The target is a ketosteroid isomerase-related protein from Streptococcus.

Target sequence: MGMIEMTVDYKELVAQSYQAMAEGRIADFKAYFADQLVWKEAEGFPYGGVYHGIDAVVDHVHSRLGSEWMDYQATPKAYFVSENQVVVHGQYSGTYKKTNKFFRADFAHFYRFDEAGKVVNFIQVVDSALVQAAMTL

Starting nanobody binder, numbered sequentially along the chain: QVQLVESGGGLVQAGGSLRLSCAASGSIGGRLIFGWYRQAPGKQRDFLAVILNEAYTRYADSVKGRFTISRDNAKNTAYLQMNSLKVEDTAVYYCAARRLRRPDDIYWGQGTQVTVSS

This is the structural model for those sequences.
Amino acid sequence: MGMIEMTVDYKELVAQSYQAMAEGRIADFKAYFADQLVWKEAEGFPYGGVYHGIDAVVDHVHSRLGSEWMDYQATPKAYFVSENQVVVHGQYSGTYKKTNKFFRADFAHFYRFDEAGKVVNFIQVVDSALVQAAMTL
Amino acid sequence: QVQLVESGGGLVQAGGSLRLSCAASGSIGGRLIFGWYRQAPGKQRDFLAVILNEAYTRYADSVKGRFTISRDNAKNTAYLQMNSLKVEDTAVYYCAARRLRRPDDIYWGQGTQVTVSS
């Protein structure tokens, strides 16, 4: 009984991070990530690349998703936990403002936590063809 | 081995507040998860709160909104701020700690008595 309450629920941490971003609570969202975070956005995604630190991610990815897309959402569907790693299967959706085209694409997010209980590595995998099609007239 | 020493217990009137401290020492190694439990006479030891970091805290429903767990990582110390105390909060309060990595056992303090008088 006592050991269960003293066990870190990595799924809960990841789920709460999605909730924080969905609700626009940016400072709360940033608190889940380590200072030395390495975040890999899929190369075929419009904001693809490797970012260091959560401020860079918010500035170059989330801010642009907010300004260039209408109703952009990341909807988690299933969580898979192994030790200090979490894999999330979910779905993106949104409408690109310049084309007014809607898309829906499955994603996988890979989280690894450090010794302080913060996300230190993140990898996004997504069907980039679907995202790029929405951005193309 | 990790040693835990609680402090801050005592006698307080109902409606009052107390702040408990739990200092960890010894071979800590990595990040500790801190928890607070209590045990009233003739009852089981009950979970109250747990903290890993600023983004991960959990509370028992019975104390949510009245108790706040916090920590000072530089001092390896956890705190329990207890507000709006009731007579039924009377118990021995125990600090618990567990390693984030390799969580074999929970380390326990010796306990500190909290008595809430009407």

All structures and binding effects described here are predicted by computation, not measured in a laboratory.

## Candidate 1

Q: Binder R58, in CDR2, only grazes target E5, T7 and E12. What does R58K do?

A: The mutation is predicted to be beneficial and enters the parent sequence, the best design so far. K58 forms a salt bridge with target E12. Both side chains are positive, so the shorter lysine probably places its charge better.

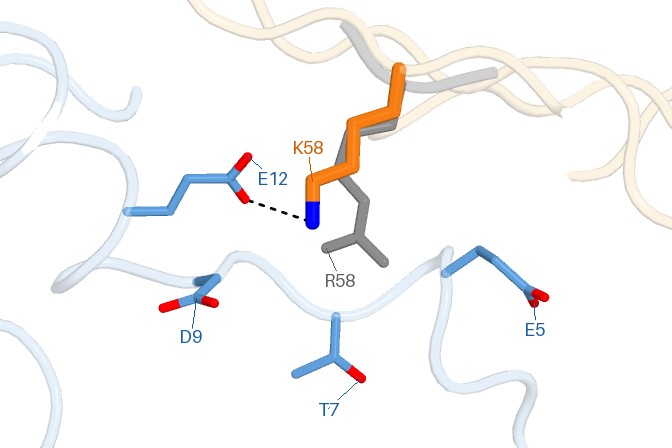
R58K is shown with target E5, T7, D9 and E12, with the old side chain gray, the new one orange and target residues blue. Only one of the repeated predictions is pictured each time, with dashes for its possible hydrogen bonds; some don't hold up in repeat predictions, and the text doesn't count them.

## Candidate 2

Q: Binder R101, in CDR3, lies against target E115 and forms a salt bridge with it. How does R101F fare?

A: It is predicted to be neutral and is not kept. F101 rests against target N84, D114 and E115. Elsewhere, binder V50 and L100 gain contacts while A96 and R98 lose some. Broader packing may offset the lost charge pair.

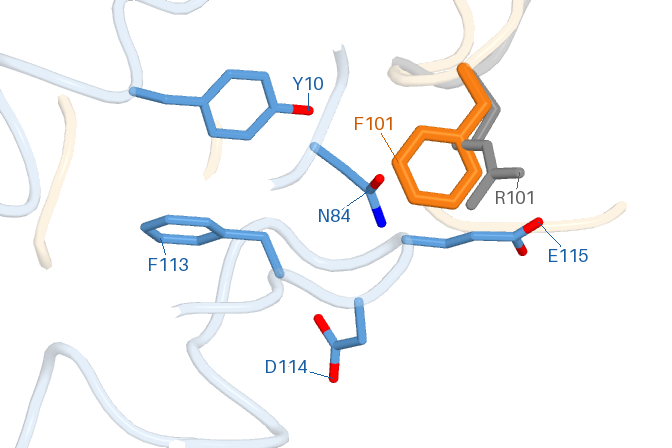
R101F is shown with target Y10, N84, F113, D114 and E115.

## Candidate 3

Q: Binder D104, in CDR3, has no lasting contact with the target. What follows from D104E?

A: The change is predicted to be harmless but no help, so the parent stays. E104 keeps the charge and likewise makes no stable contact.

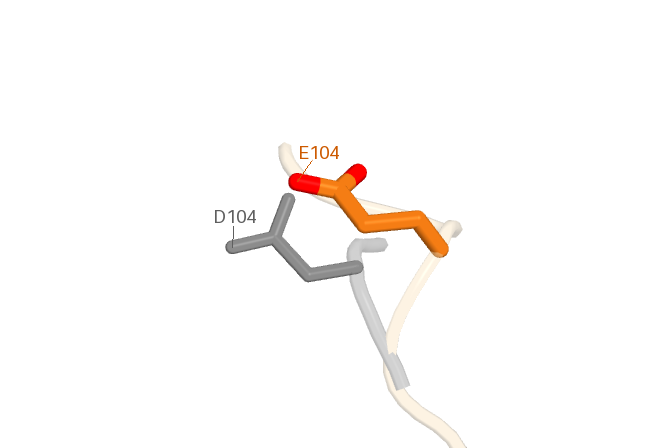
D104E is shown with no target residue near enough to draw.

## Candidate 4

Q: Binder N53, in CDR2, hydrogen-bonds to the backbone of target A116 and G117 and rests on K118. What is the effect of N53Q?

A: This candidate is predicted to bind far worse and is dropped. No reliable bound structure emerges. Backbone hydrogen bonds demand precise geometry, and glutamine's extra methylene probably pushes the amide out of register.

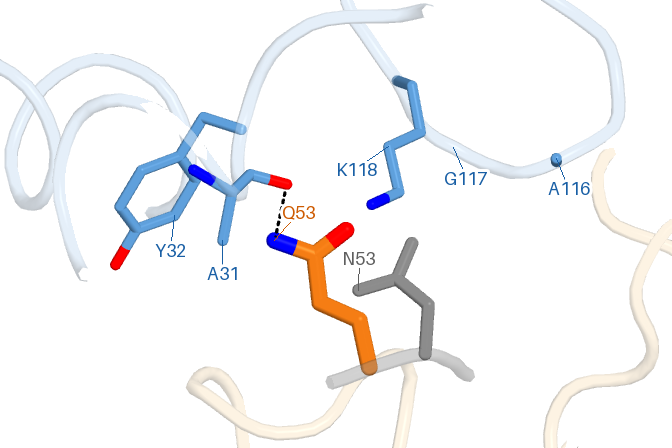
N53Q is shown with target A31, Y32, A116, G117 and K118.

## Candidate 5

Q: Binder I33, in CDR1, sits against target M6 and V8. What does I33V do?

A: It is predicted to be helpful and joins the parent sequence. V33 only brushes the same residues, so added contact does not explain the gain. A smaller side chain may let its neighbors settle more comfortably.

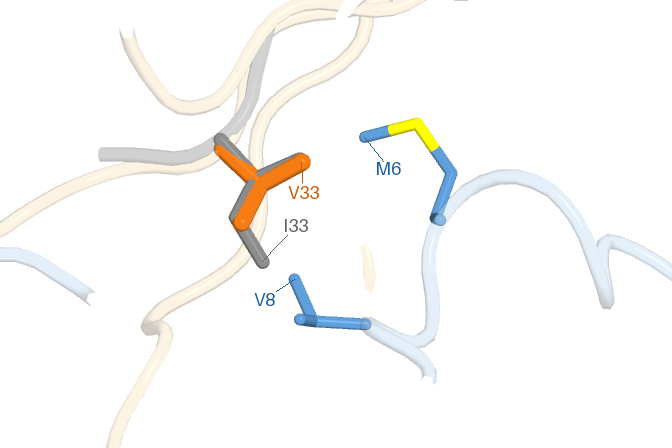
I33V is shown with target M6 and V8.

## Candidate 6

Q: In the binder's CDR1, G29 has no stable target contact and F34 grazes target M6, while I106 in CDR3 lies against M3 and M6. How do G29N, F34Y and I106V fare together?

A: The set is predicted to be neutral and is not kept. N29 makes no stable contact, Y34 still grazes M6, and V106 holds M3 but loses M6. These positions seem tolerant, although opposing effects could cancel.

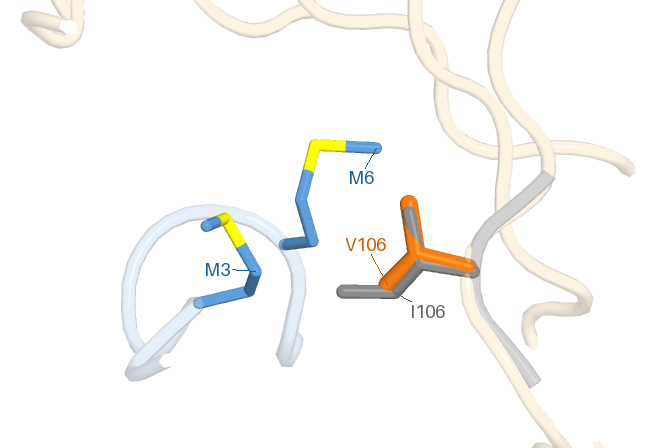
I106V is shown with target M3 and M6.

## Candidate 7

Q: Binder R31, in CDR1, rests on target A116. What happens with R31P?

A: The candidate is predicted to bind worse, and R31 stays. P31 touches target E115 instead of A116. Losing that contact, or a positive charge near an acidic loop, may be costly in this parent.

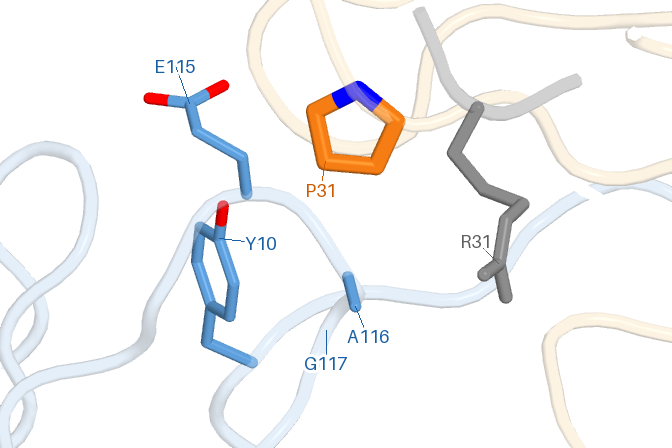
R31P is shown with target Y10, E115, A116 and G117.

## Candidate 8

Q: Binder L52, in CDR2, nestles against target V8. What does L52I do?

A: It is predicted to be strongly deleterious and is discarded. I52 still meets V8, so the contacts do not explain the drop. Branching nearer the backbone might disturb the loop that carries binder N53.

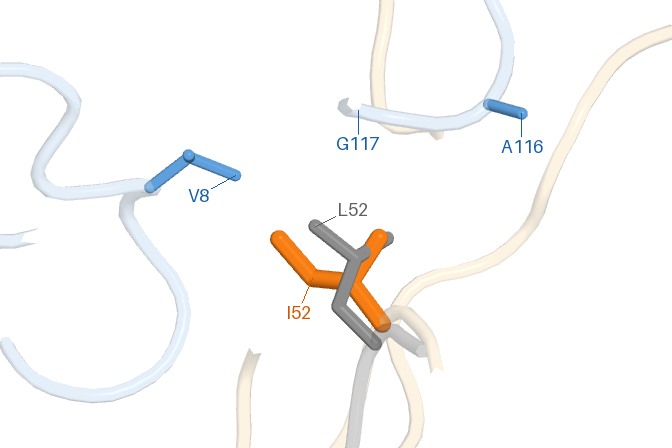
L52I is shown with target V8, A116 and G117.

## Candidate 9

Q: Binder R31 rests on target A116, and G35, also in CDR1, grazes M6. Binder Y56, in CDR2, lies against target V8 and L13 and hydrogen-bonds to the D9 backbone. What follows from R31E, G35Y and Y56V together?

A: The combination is predicted to be very harmful and is dropped. It yields no dependable model of the complex. Charge reversal at 31, bulk at 35 and loss of the ring and hydroxyl at 56 are all possible causes that this candidate cannot separate.

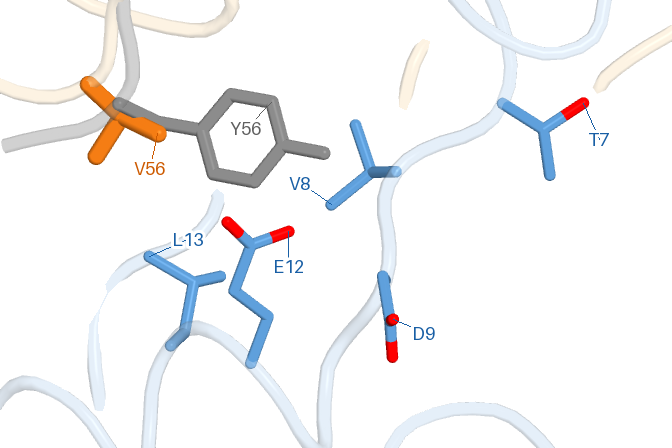
Y56V, laid onto the parent's pose, is shown with target T7, V8, D9, E12 and L13.

## Candidate 10

Q: Binder G35 makes only glancing contact with target M6. How does G35Y fare alone?

A: It is predicted to bind far worse, so glycine stays. Y35 presses on M6 and hydrogen-bonds to its backbone, and binder V33 and R45 gain contacts. However, binder Y37 and Y56 lose hydrogen bonds to target E5 and D9, and A96 loses M6. The ring probably crowds the space M6 occupies. This mutation could by itself account for the previous result.

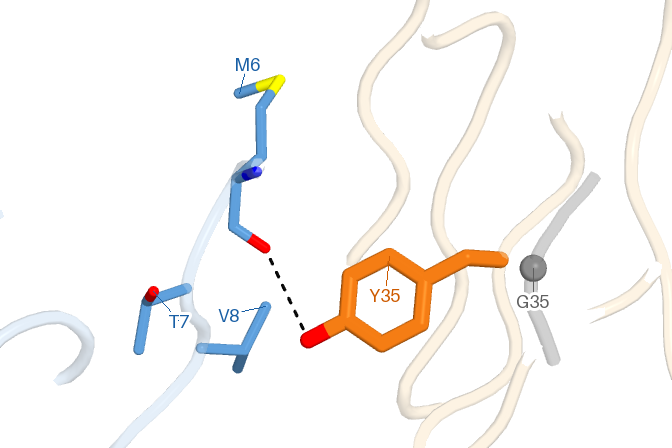
G35Y is shown with target M6, T7 and V8.

## Candidate 11

Q: Binder A55, in CDR2, touches the helical target residues A31 and Y32. What is the effect of A55V?

A: The mutation is predicted to be beneficial and is carried forward. V55 keeps both partners, and binder Y56 now also lies against target D9. Valine likely covers this hydrophobic patch more fully.

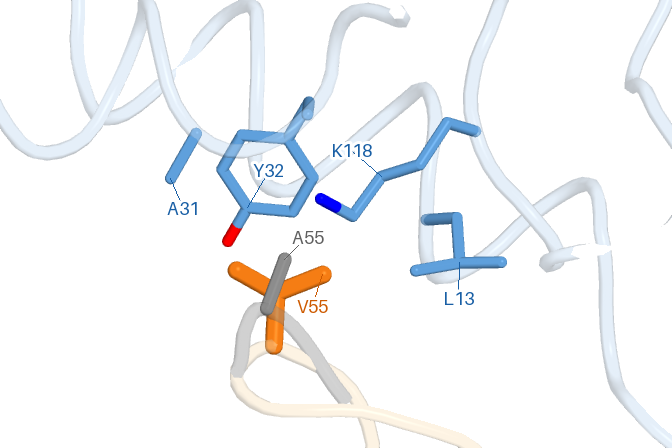
A55V is shown with target L13, A31, Y32 and K118.

## Candidate 12

Q: Binder D104 still has no lasting target contact. What does D104E do in the updated parent?

A: Again it is predicted to be neutral and is left out. E104 finds no partner, which suggests it lies outside the interface. Binder V50 gains contact with target M6, without evident benefit.

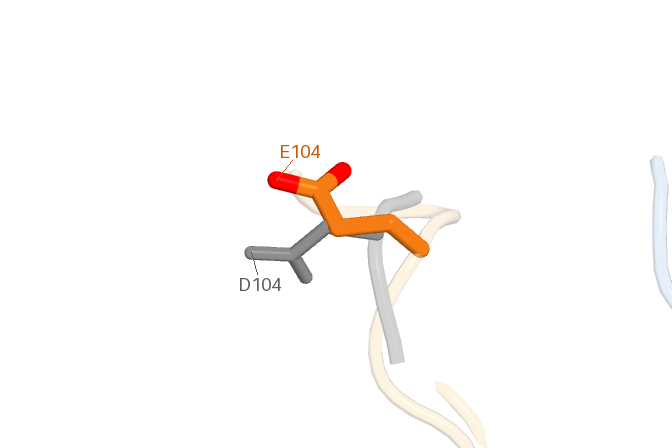
D104E is shown with no target residue within drawing range.

## Candidate 13

Q: Binder R31 rests on target A116, L100 in CDR3 lies against V8, and R101 forms a salt bridge with E115. How do R31P, L100P and R101F fare together?

A: This candidate is predicted to bind better, and all three mutations enter the parent sequence. P31 meets target E115 and A116, P100 skims V8, Y10 and E115, and F101 covers N84, D114 and E115. Binder R99 takes over the E115 salt bridge, K58 gains one with D9, and L52 reaches A116, while I106 loses M6.

In earlier parents, R31P was predicted to be harmful and R101F neutral, and L100P is untested alone, so no single mutation earns the credit. The prolines may shape the loops so that these side chains fit together.

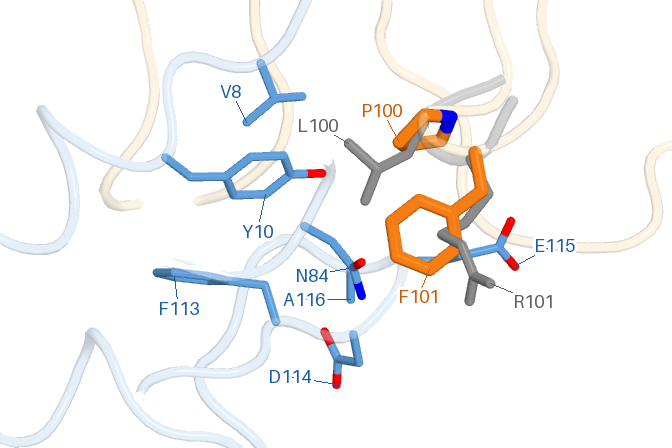
R101F and L100P are shown with target V8, Y10, N84, F113, D114, E115 and A116.

## Candidate 14

Q: Binder Y56 lies against target V8, D9 and L13 and hydrogen-bonds to the D9 backbone. In CDR3, R99 pairs with target E115 and I106 touches M3. What follows from Y56L, R99K and I106Y?

A: Together they are predicted to be severely deleterious and are discarded. No trustworthy binding pose is found. As in candidate 9, removing Y56 is a suspect, but the altered charge geometry at 99 or bulk at 106 could also be responsible.

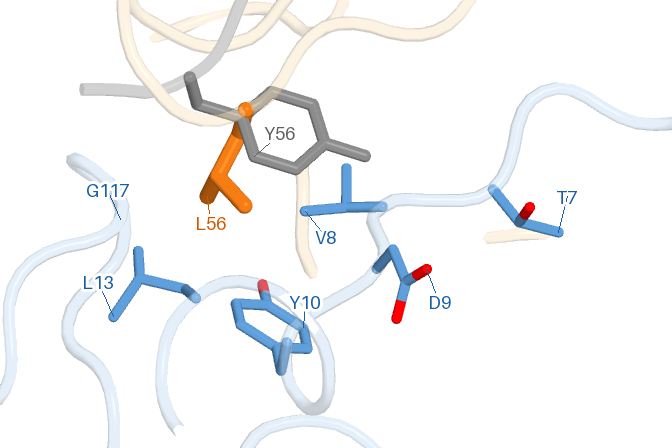
Y56L is shown with target T7, V8, D9, Y10, L13 and G117.

## Candidate 15

Q: Binder F101 rests against target N84, D114 and E115. What does F101Y do?

A: It is predicted to bind worse, so F101 stays. Y101 hydrogen-bonds to target N84 and the backbone of F113 and D114. Yet binder R99 loses its E115 salt bridge, and Y37 loses a hydrogen bond to the target G2 backbone. Satisfying the hydroxyl may shift the binder at the expense of those interactions.

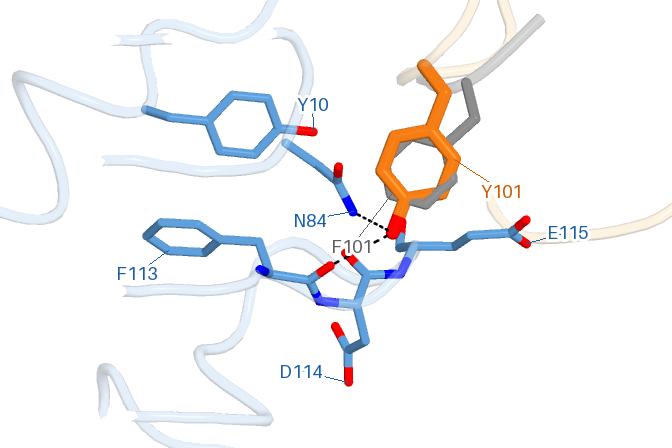
F101Y is shown with target Y10, N84, F113, D114 and E115.

## What the target wants

Candidate 13 is the best overall and is predicted to bind far better than the starting nanobody. It carries R31P, I33V, A55V, R58K, L100P and R101F.

Final sequence: QVQLVESGGGLVQAGGSLRLSCAASGSIGGPLVFGWYRQAPGKQRDFLAVILNEVYTKYADSVKGRFTISRDNAKNTAYLQMNSLKVEDTAVYYCAARRPFRPDDIYWGQGTQVTVSS

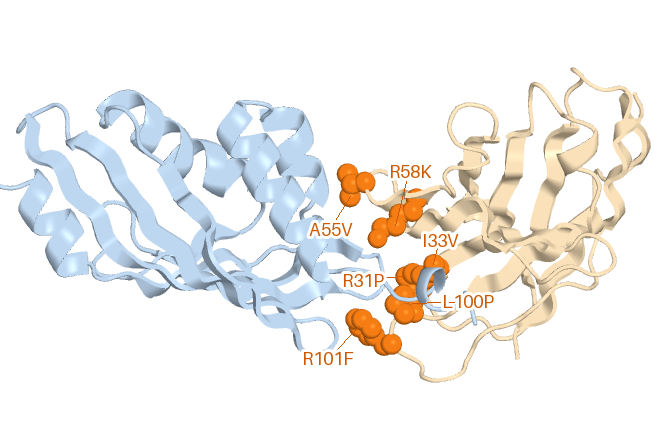
The final complex is shown with the target pale blue, the binder pale orange and side chains that differ from the start as orange spheres.

Around the target's N-terminal stretch, the predictions favor hydrophobic packing with room left for M6. Binder V33, Y37, A96 and R98 surround that methionine, with glycine preferred over tyrosine at 35. Binder F47 meets target E5, while I106 and W108 meet M3.

In CDR2, they favor leucine at 52 against target V8, a short amide at 53 for the A116 and G117 backbone, and valine at 55 against A31 and Y32. Binder E54 pairs with target K118, and K58 with D9 and E12. Tyrosine at 56 looks worth keeping, although it is never replaced alone.

Near target E115, they favor binder P31, P100 and F101 as a set, with R99 supplying the positive charge. They disfavor isoleucine at 52, a longer amide at 53, a ring at 35 and a hydroxyl on the ring at 101. Even conservative swaps can be costly here, and new hydrogen bonds may not repay the interactions they displace.